# Shaping a nanobody against yeast YOR238W

The target was the uncharacterized protein YOR238W from Saccharomyces cerevisiae.

Target sequence: MDEKVELILVPCHSIWKSSSHPSDNSVNLGQLPEYWHLAPFQYEGNDHLAFIKHGLTAIKLLLQRFDTATVIFSGSQTKKEAGAISEAQSYYFLFEKLIRYVMSNDNIDVPNFDNELRLLLKEVKNLLSSQNVNVDELFYGGSITTEEFSLDSFDNLIYSIYRFEEVNKKFPQKITIIGFAFKMPRFISCHAKAIDYPQSNITYIGIDPKPANYNQTQLSKYYDDLVQMEDKNALSLFSSDWYATKDRLLTKKRSRNPFNRTAPYAQNIFCKENGKRIEGIEDDEEYFETKIKCKMPWSSPRQ

Starting nanobody, numbered sequentially along the chain: QLQLVESGGGLVQAGGSLRLSCTASGSPYAMAWFRQGPGKEREFVAYISRSGKRTYYADSVKGRFTISRDNAKNTLYLQMNSLKSEDTAVYYCAASRPHDWQNTVWGKGTRVTVSS

Co-folded model of the target and the binder:
Amino acid sequence: MDEKVELILVPCHSIWKSSSHPSDNSVNLGQLPEYWHLAPFQYEGNDHLAFIKHGLTAIKLLLQRFDTATVIFSGSQTKKEAGAISEAQSYYFLFEKLIRYVMSNDNIDVPNFDNELRLLLKEVKNLLSSQNVNVDELFYGGSITTEEFSLDSFDNLIYSIYRFEEVNKKFPQKITIIGFAFKMPRFISCHAKAIDYPQSNITYIGIDPKPANYNQTQLSKYYDDLVQMEDKNALSLFSSDWYATKDRLLTKKRSRNPFNRTAPYAQNIFCKENGKRIEGIEDDEEYFETKIKCKMPWSSPRQ
Amino acid sequence: QLQLVESGGGLVQAGGSLRLSCTASGSPYAMAWFRQGPGKEREFVAYISRSGKRTYYADSVKGRFTISRDNAKNTLYLQMNSLKSEDTAVYYCAASRPHDWQNTVWGKGTRVTVSS
């Protein structure tokens, strides 16, 4: 009886190392930075805890909207050192493990989770219990799935829309994105507009990294630098390269595809017939006006 | 194209000190040291921000190791004091590119051996 109308999108940012186990018999639930393939800057922010907060927030929303929403973890095989596993698949494995752990244990105080994450985990446990949720149905029944071909944030949005249609046989009428708060402008002010997705139908829930043991001055500087680097290295670039088909954004995208993945979404206007990405769009505004505006399945009627 | 070259590795007795250097061919943003011990996965050691004003250390090295950088020379340092046999590893320099923080550039590594 489910009519899926809402995409709950979790852009992924790293790969969880499922085979990592501490020698002290504790359980790997992603709580240590060593359990992830992190870039240097991600250690400073305890970004791995934010990744878990993003996924648990998505599952919390799904439990509140079970009949109408689908959660999609989105991210490709982006790390050569991790092998042929995608960010999205690693998130799927981690959250299934975490949810089963929560249902099998009365004590769910996970070492190294911060207070916000501990509270979120308790909220999810309470919802699972009060709704008598079958965990097999939650994970294997089509309510949670992966999008495994995205190489940047534009792909996270557009590929997940097509993945949603692939599994539900219709495009999402509503999108909720759960990611870093500092990245919200690129998703809402750039990507959603570039594909003509109605602004009233898309929502962003932001949860930023949280460095440990910083005083207020260090913390303020950390967030200021984060916003400045987001503006310089992403937001301003997407403002002049809406579809990530040129120069710097294209070079970055290519560097994230060590396993040469090609997206299989047959209806995706941004891919060629064989699934290869369209490159070299010279005039983004003209492309939008002629190919996108009022022409997408999700577009509002022309005024 | 950003390249990183480590130096300063060698054999040192337990309790001793060693200083590693990493010279970059450009102006990297965030920089870090990682290490890989025998039969172990590569593990984080220390991080330093572009300005050099913010640092972060793995618990296993806090109080013994000091990370620093000289941006005029595009060089990263790791001062290692009170060395233990557990510090034996190949030490790698890592940097974030200015235009893609998720795409880490790695050096070739320099070997540190701590004898008892």

All structures and outcomes here are computed predictions, plausible but not verified by measurement.

## The CDR3 loop and the CDR1 region

The first variant combined A32N, just past the binder's CDR1 loop, with Q102N in CDR3. If tested, it should come out level with its parent, the starting design. Neither had a reliably placed complex, so there were no contacts to interpret, and the parent was kept.

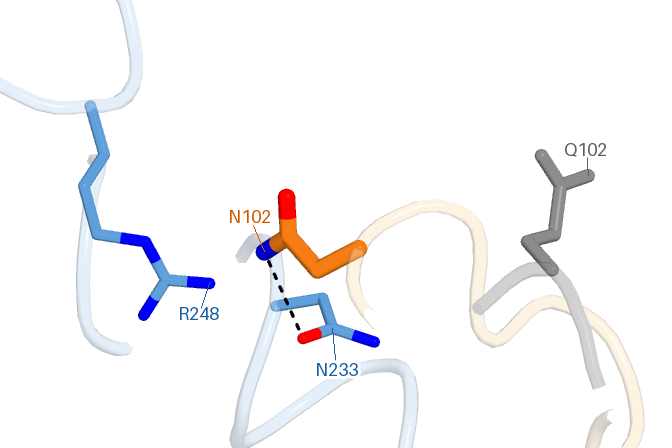
Q102N near target Asn233 and Arg248, with the old binder laid onto the new pose, the old side chain gray, the new one orange and target residues blue. Each close-up shows one of several predicted models, with close polar atoms joined by dashes; the description keeps to bonds found in a majority of the models.

One would expect the next variant, D100Y in CDR3, to bind more weakly than the parent. It traded a small acid for a large aromatic ring, but the binding mode remained uncertain and offered no explanation. The substitution was dropped.

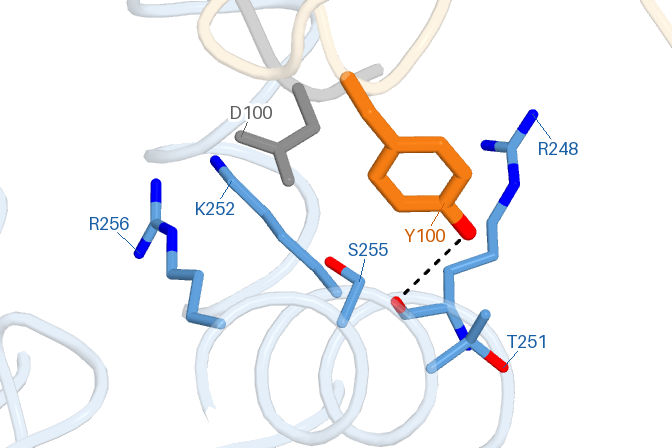
D100Y with target Arg248, Thr251, Lys252, Ser255 and Arg256.

With Q102M and N103L, the binder was predicted to grip the target less well than the parent. Replacing these CDR3 amides with hydrophobic side chains again gave no dependable pose, and the starting design stayed.

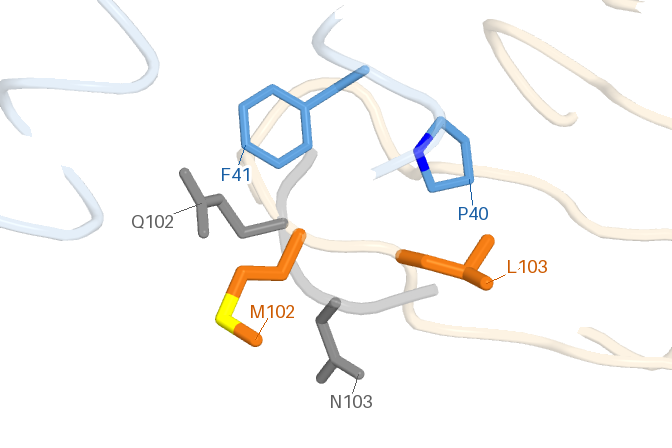
Q102M and N103L near target Pro40 and Phe41, with the old binder overlaid on the new pose.

Predicted binding by the variant carrying P28D, in CDR1, and A32G far surpassed that of the parent. A defined complex emerged, in which binder Asp28 formed a salt bridge with target Lys232 and binder Gly32 just grazed target Pro40. The charge pair may have oriented the nanobody while glycine left room for the proline ring, though neither substitution was tried alone. Both were carried forward.

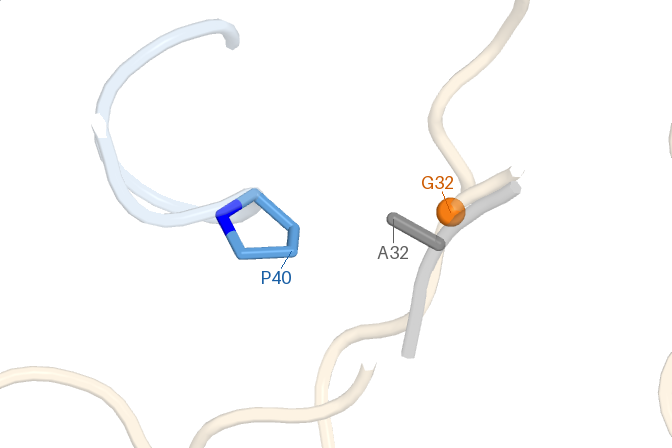
A32G beside target Pro40.

Due to G32N, the modelled interaction was undermined. Binder Asn32 pressed against target Pro40, which glycine had only brushed, and the nanobody shifted. Binder Phe34 and Tyr47 lost their packing on target Tyr43 and Pro40, respectively, while binder Asp28 switched from target Lys232 to Lys221. The added side chain probably displaced its neighbors from better positions, so Gly32 stayed.

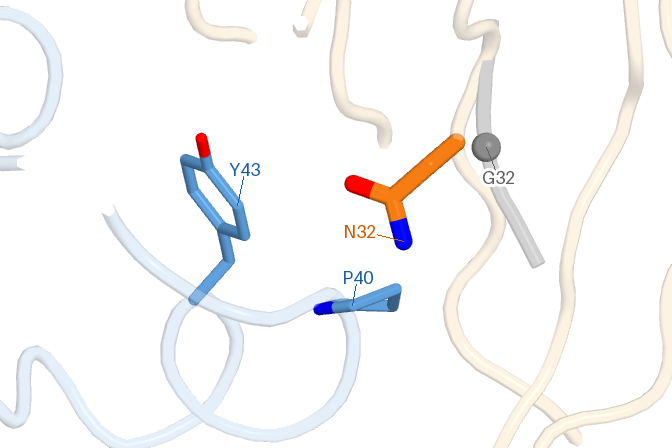
G32N with target Pro40 and Tyr43.

## CDR3 and the flank of CDR2

If W101D is tested, it should come out ahead of the parent. In CDR3, Trp101 had rested against target Lys252. Aspartate instead formed salt bridges with target Lys183 and Arg186, plus a backbone hydrogen bond to target Arg256. A compact negative charge seemed to suit this basic patch well enough to outweigh a lost backbone hydrogen bond from binder Pro98 to target Asn233. This variant became the parent.

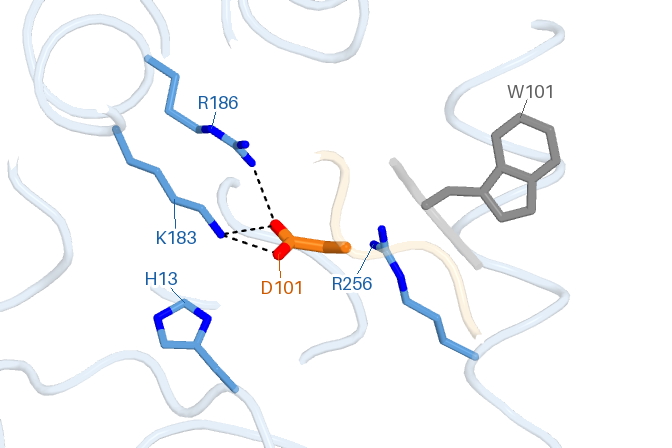
W101D with target His13, Lys183, Arg186 and Arg256, the old binder overlaid on the new pose.

One would expect the variant pairing Y47W, at the edge of CDR2, with P98I in CDR3 to bind far more weakly than the parent. Binder Tyr47 had lain against target Pro40, Phe41 and Glu44, hydrogen bonding to the last. Tryptophan instead bonded to the backbone of target Pro40 and leaned on Tyr43 and Glu44. Binder residue 98 moved from target Phe41 to Tyr222, Asp225 and Leu226.

Both positions thus let go of target Phe41. The pose also shifted, breaking the salt bridge from binder Glu41 to target Lys17 and bringing binder Asp28 near the like charge of target Asp225. Either larger side chain could have been responsible, and neither was kept.

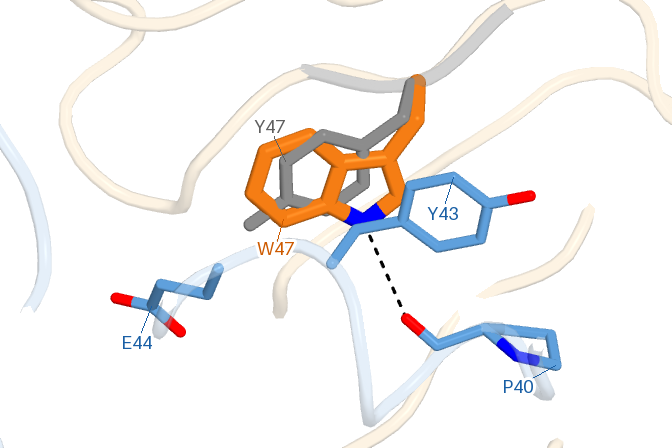
Y47W with target Pro40, Tyr43 and Glu44, the old binder overlaid on the new pose.

With R50Y in CDR2 and R97Y in CDR3, the binder's predicted grip was about the same as the parent's. Binder Tyr50 replaced a salt bridge to target Asp225 with a hydrogen bond and stayed against target Met229. Binder Tyr97 still met target Asn233, but no longer put a positive charge near target Arg248. Lost attraction and relieved repulsion may have cancelled out. The parent was retained.

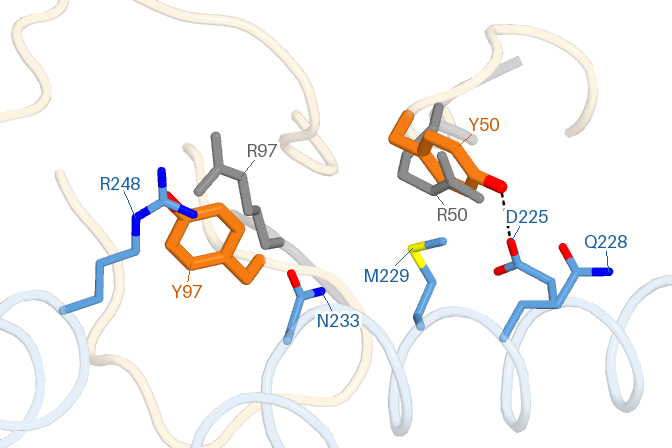
R50Y and R97Y with target Asp225, Gln228, Met229, Asn233 and Arg248.

Computed binding by the R50I and R97M variant slightly surpassed that of the parent. Binder Ile50 gave up the salt bridge to target Asp225 and only skimmed Met229, while binder Met97 lightly touched target Phe41, Asn233, Arg248 and Lys252. Elsewhere, binder Asp101 gained a hydrogen bond to target His13, and binder Tyr47 lost its bond to target Glu44. The tyrosines had also removed the repulsion near target Arg248, so the contacts did not clearly explain this small gain. Both substitutions were kept.

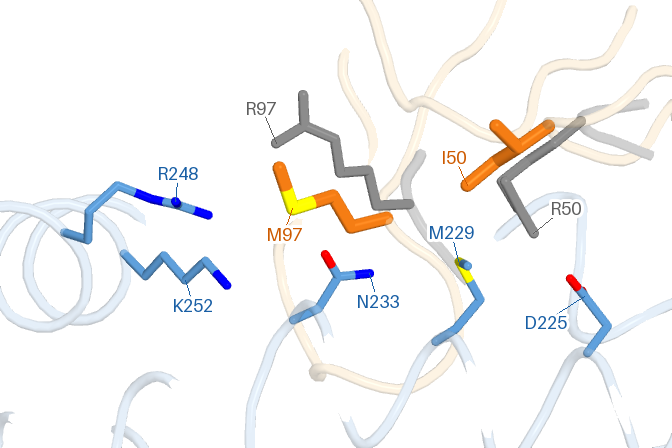
R97M and R50I with target Asp225, Met229, Asn233, Arg248 and Lys252.

Due to R54L in CDR2 together with D100Y, the predicted interaction was severely undermined. Binder Arg54 had formed salt bridges with target Glu44 and Asp225, which leucine exchanged for packing on target Tyr214, Gln218 and Tyr222. Binder Tyr100 gave up a salt bridge to target Lys252 and lay against that residue, Asn233 and Leu237. Leaving the target's acids without their arginine was a plausible cost, although D100Y had also been unfavorable alone in the starting design. The pair was discarded.

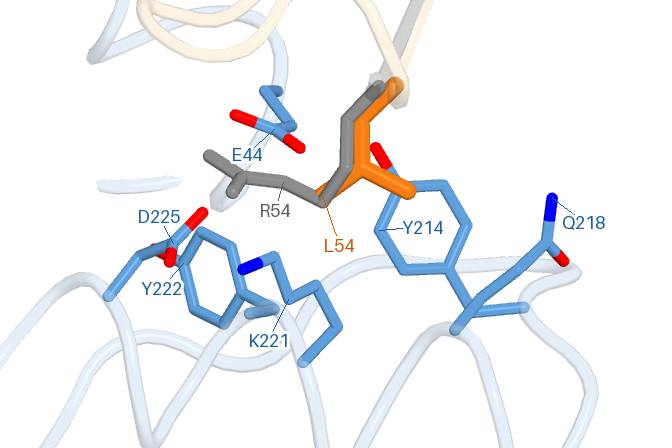
R54L with target Glu44, Tyr214, Gln218, Tyr222 and Asp225.

If I50V and the CDR3 substitution S96N are tested together, they should come out level with the parent. Valine, like isoleucine, scarcely reached target Met229. Binder Asn96 settled against target Ala39 and Phe41, where serine had made only glancing contact. The closer fit brought no evident benefit, and the parent stayed.

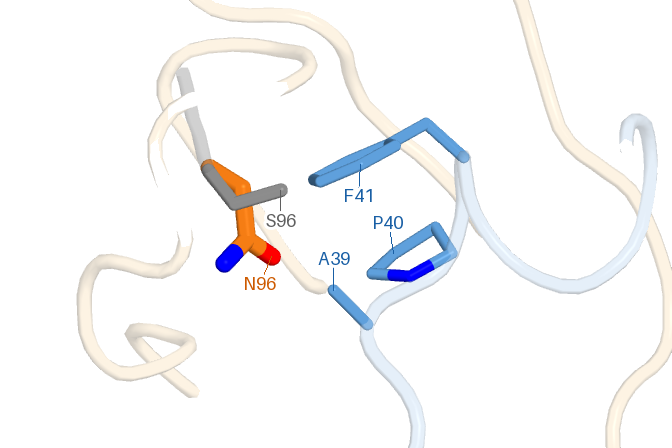
S96N with target Ala39, Pro40 and Phe41.

## Around target Pro40 and the helices facing CDR3

With G32L and D100I, the binder was predicted to grip far less well than the parent. The complex could no longer be placed reliably. Leucine may have crowded target Pro40, consistent with G32N, but isoleucine also removed the charge that paired with target Lys252. Their effects could not be separated, and both were dropped.

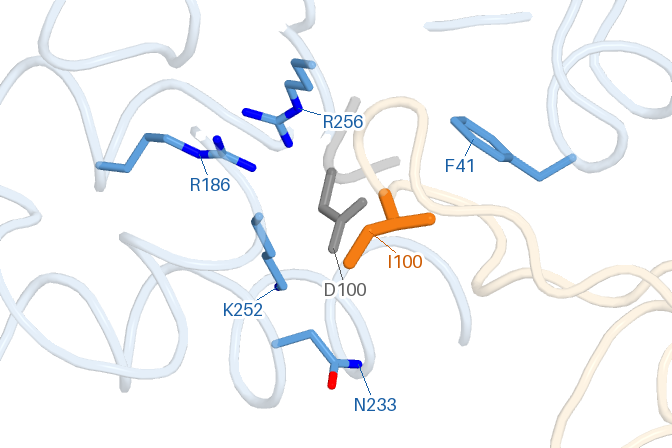
D100I with target Phe41, Arg186, Asn233, Lys252 and Arg256.

Modelled binding by the variant with K53D in CDR2 and D100F edged past that of the parent. Binder Lys53 had lacked a steady partner, whereas aspartate paired with target Lys221, albeit close to the like charge of target Asp225. Binder Phe100 lost the salt bridge to target Lys252 but nestled among target Asn233, Ala234, Leu237, Leu249 and Lys252.

That partly hydrophobic surface may have suited a plain aromatic ring. Still, variants with tyrosine or isoleucine there had fared poorly, and the slight gain could have come from K53D. Both substitutions entered the parent.

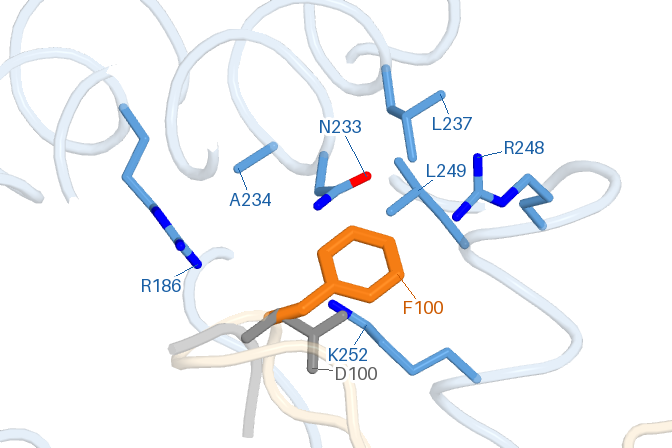
D100F with target Asn233, Ala234, Leu237, Leu249 and Lys252.

With A94V, at the base of CDR3, the predicted strength of the interaction was undisturbed. Valine made fuller contact with target Pro40 than alanine had, and binder Phe44 also reached that proline. Meanwhile, binder Asp28 lost its salt bridge to target Lys232, and binder Ser96 came away from target Phe41. Gains and losses apparently balanced, and Ala94 stayed.

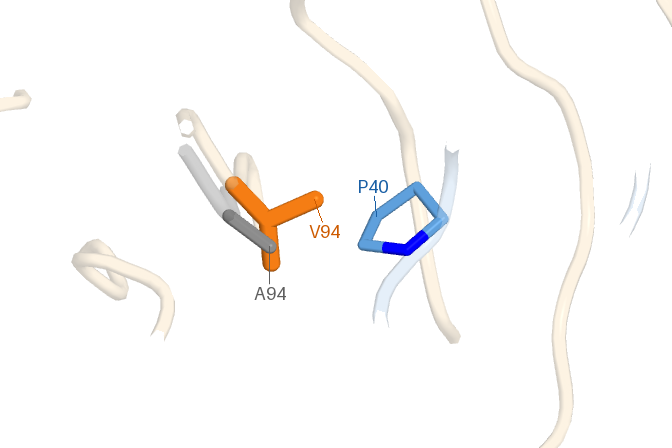
A94V beside target Pro40.

If H99V is tested, it should come out ahead of the parent. In CDR3, His99 had contacted target Phe41, Phe180, Phe182 and Leu226. Valine stayed on target Phe182, reached Met229 and Glu230, and kept the backbone hydrogen bond to Arg186, though not the one to Lys183. Binder Pro98 also regained its backbone hydrogen bond to target Asn233. A compact hydrophobic side chain probably seated the loop better in this largely nonpolar spot, and it was kept.

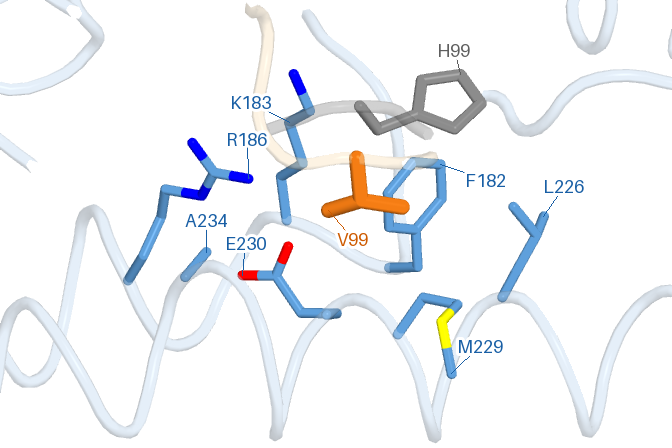
H99V with target Phe182, Lys183, Arg186, Leu226, Met229 and Glu230.

## The whole interface

The best design carried P28D, A32G, R50I, K53D, R97M, H99V, D100F and W101D, and was predicted to bind far better than the start.

Final sequence: QLQLVESGGGLVQAGGSLRLSCTASGSDYAMGWFRQGPGKEREFVAYISISGDRTYYADSVKGRFTISRDNAKNTLYLQMNSLKSEDTAVYYCAASMPVFDQNTVWGKGTRVTVSS

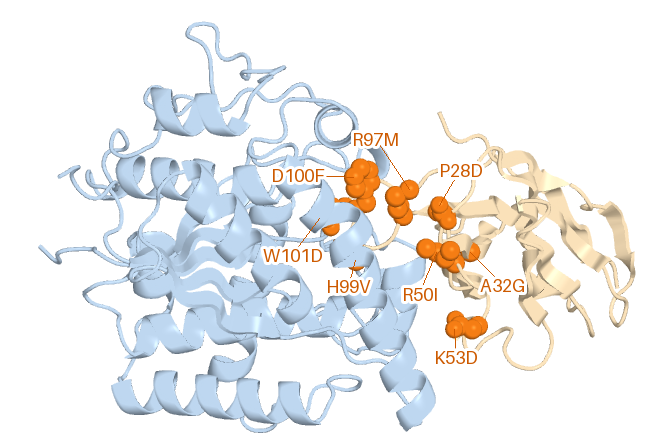
The final complex, with the target pale blue, the binder pale orange and side chains that differ from the start as orange spheres.

The predictions favored a CDR3 matched to the target's local chemistry. The clearest evidence, from single substitutions, supported aspartate at binder position 101, facing target Lys183 and Arg186, and a compact hydrophobic residue at binder position 99, against target Phe182 and Met229. Binder Phe100, Asp53, Ile50 and Met97 had weaker support, since they arrived in pairs with slight gains, and Asp53 no longer showed its salt bridge in the final complex.

Around target Pro40, Phe41, Tyr43 and Glu44, the predictions favored an aromatic surface made of binder Phe34, Phe44, Tyr47 and Tyr56, with Gly32 leaving room and Pro98 alongside. Complementary charges completed the site: binder Arg54 with target Glu44 and Asp225, binder Asp28 with target Lys232, and binder Glu41 with target Lys17.

They argued against bulk at binder position 32 and, on evidence from paired substitutions only, against enlarging binder Tyr47 and Pro98 or removing the charge of binder Arg54. Extra packing from binder positions 94 and 96 brought no predicted advantage.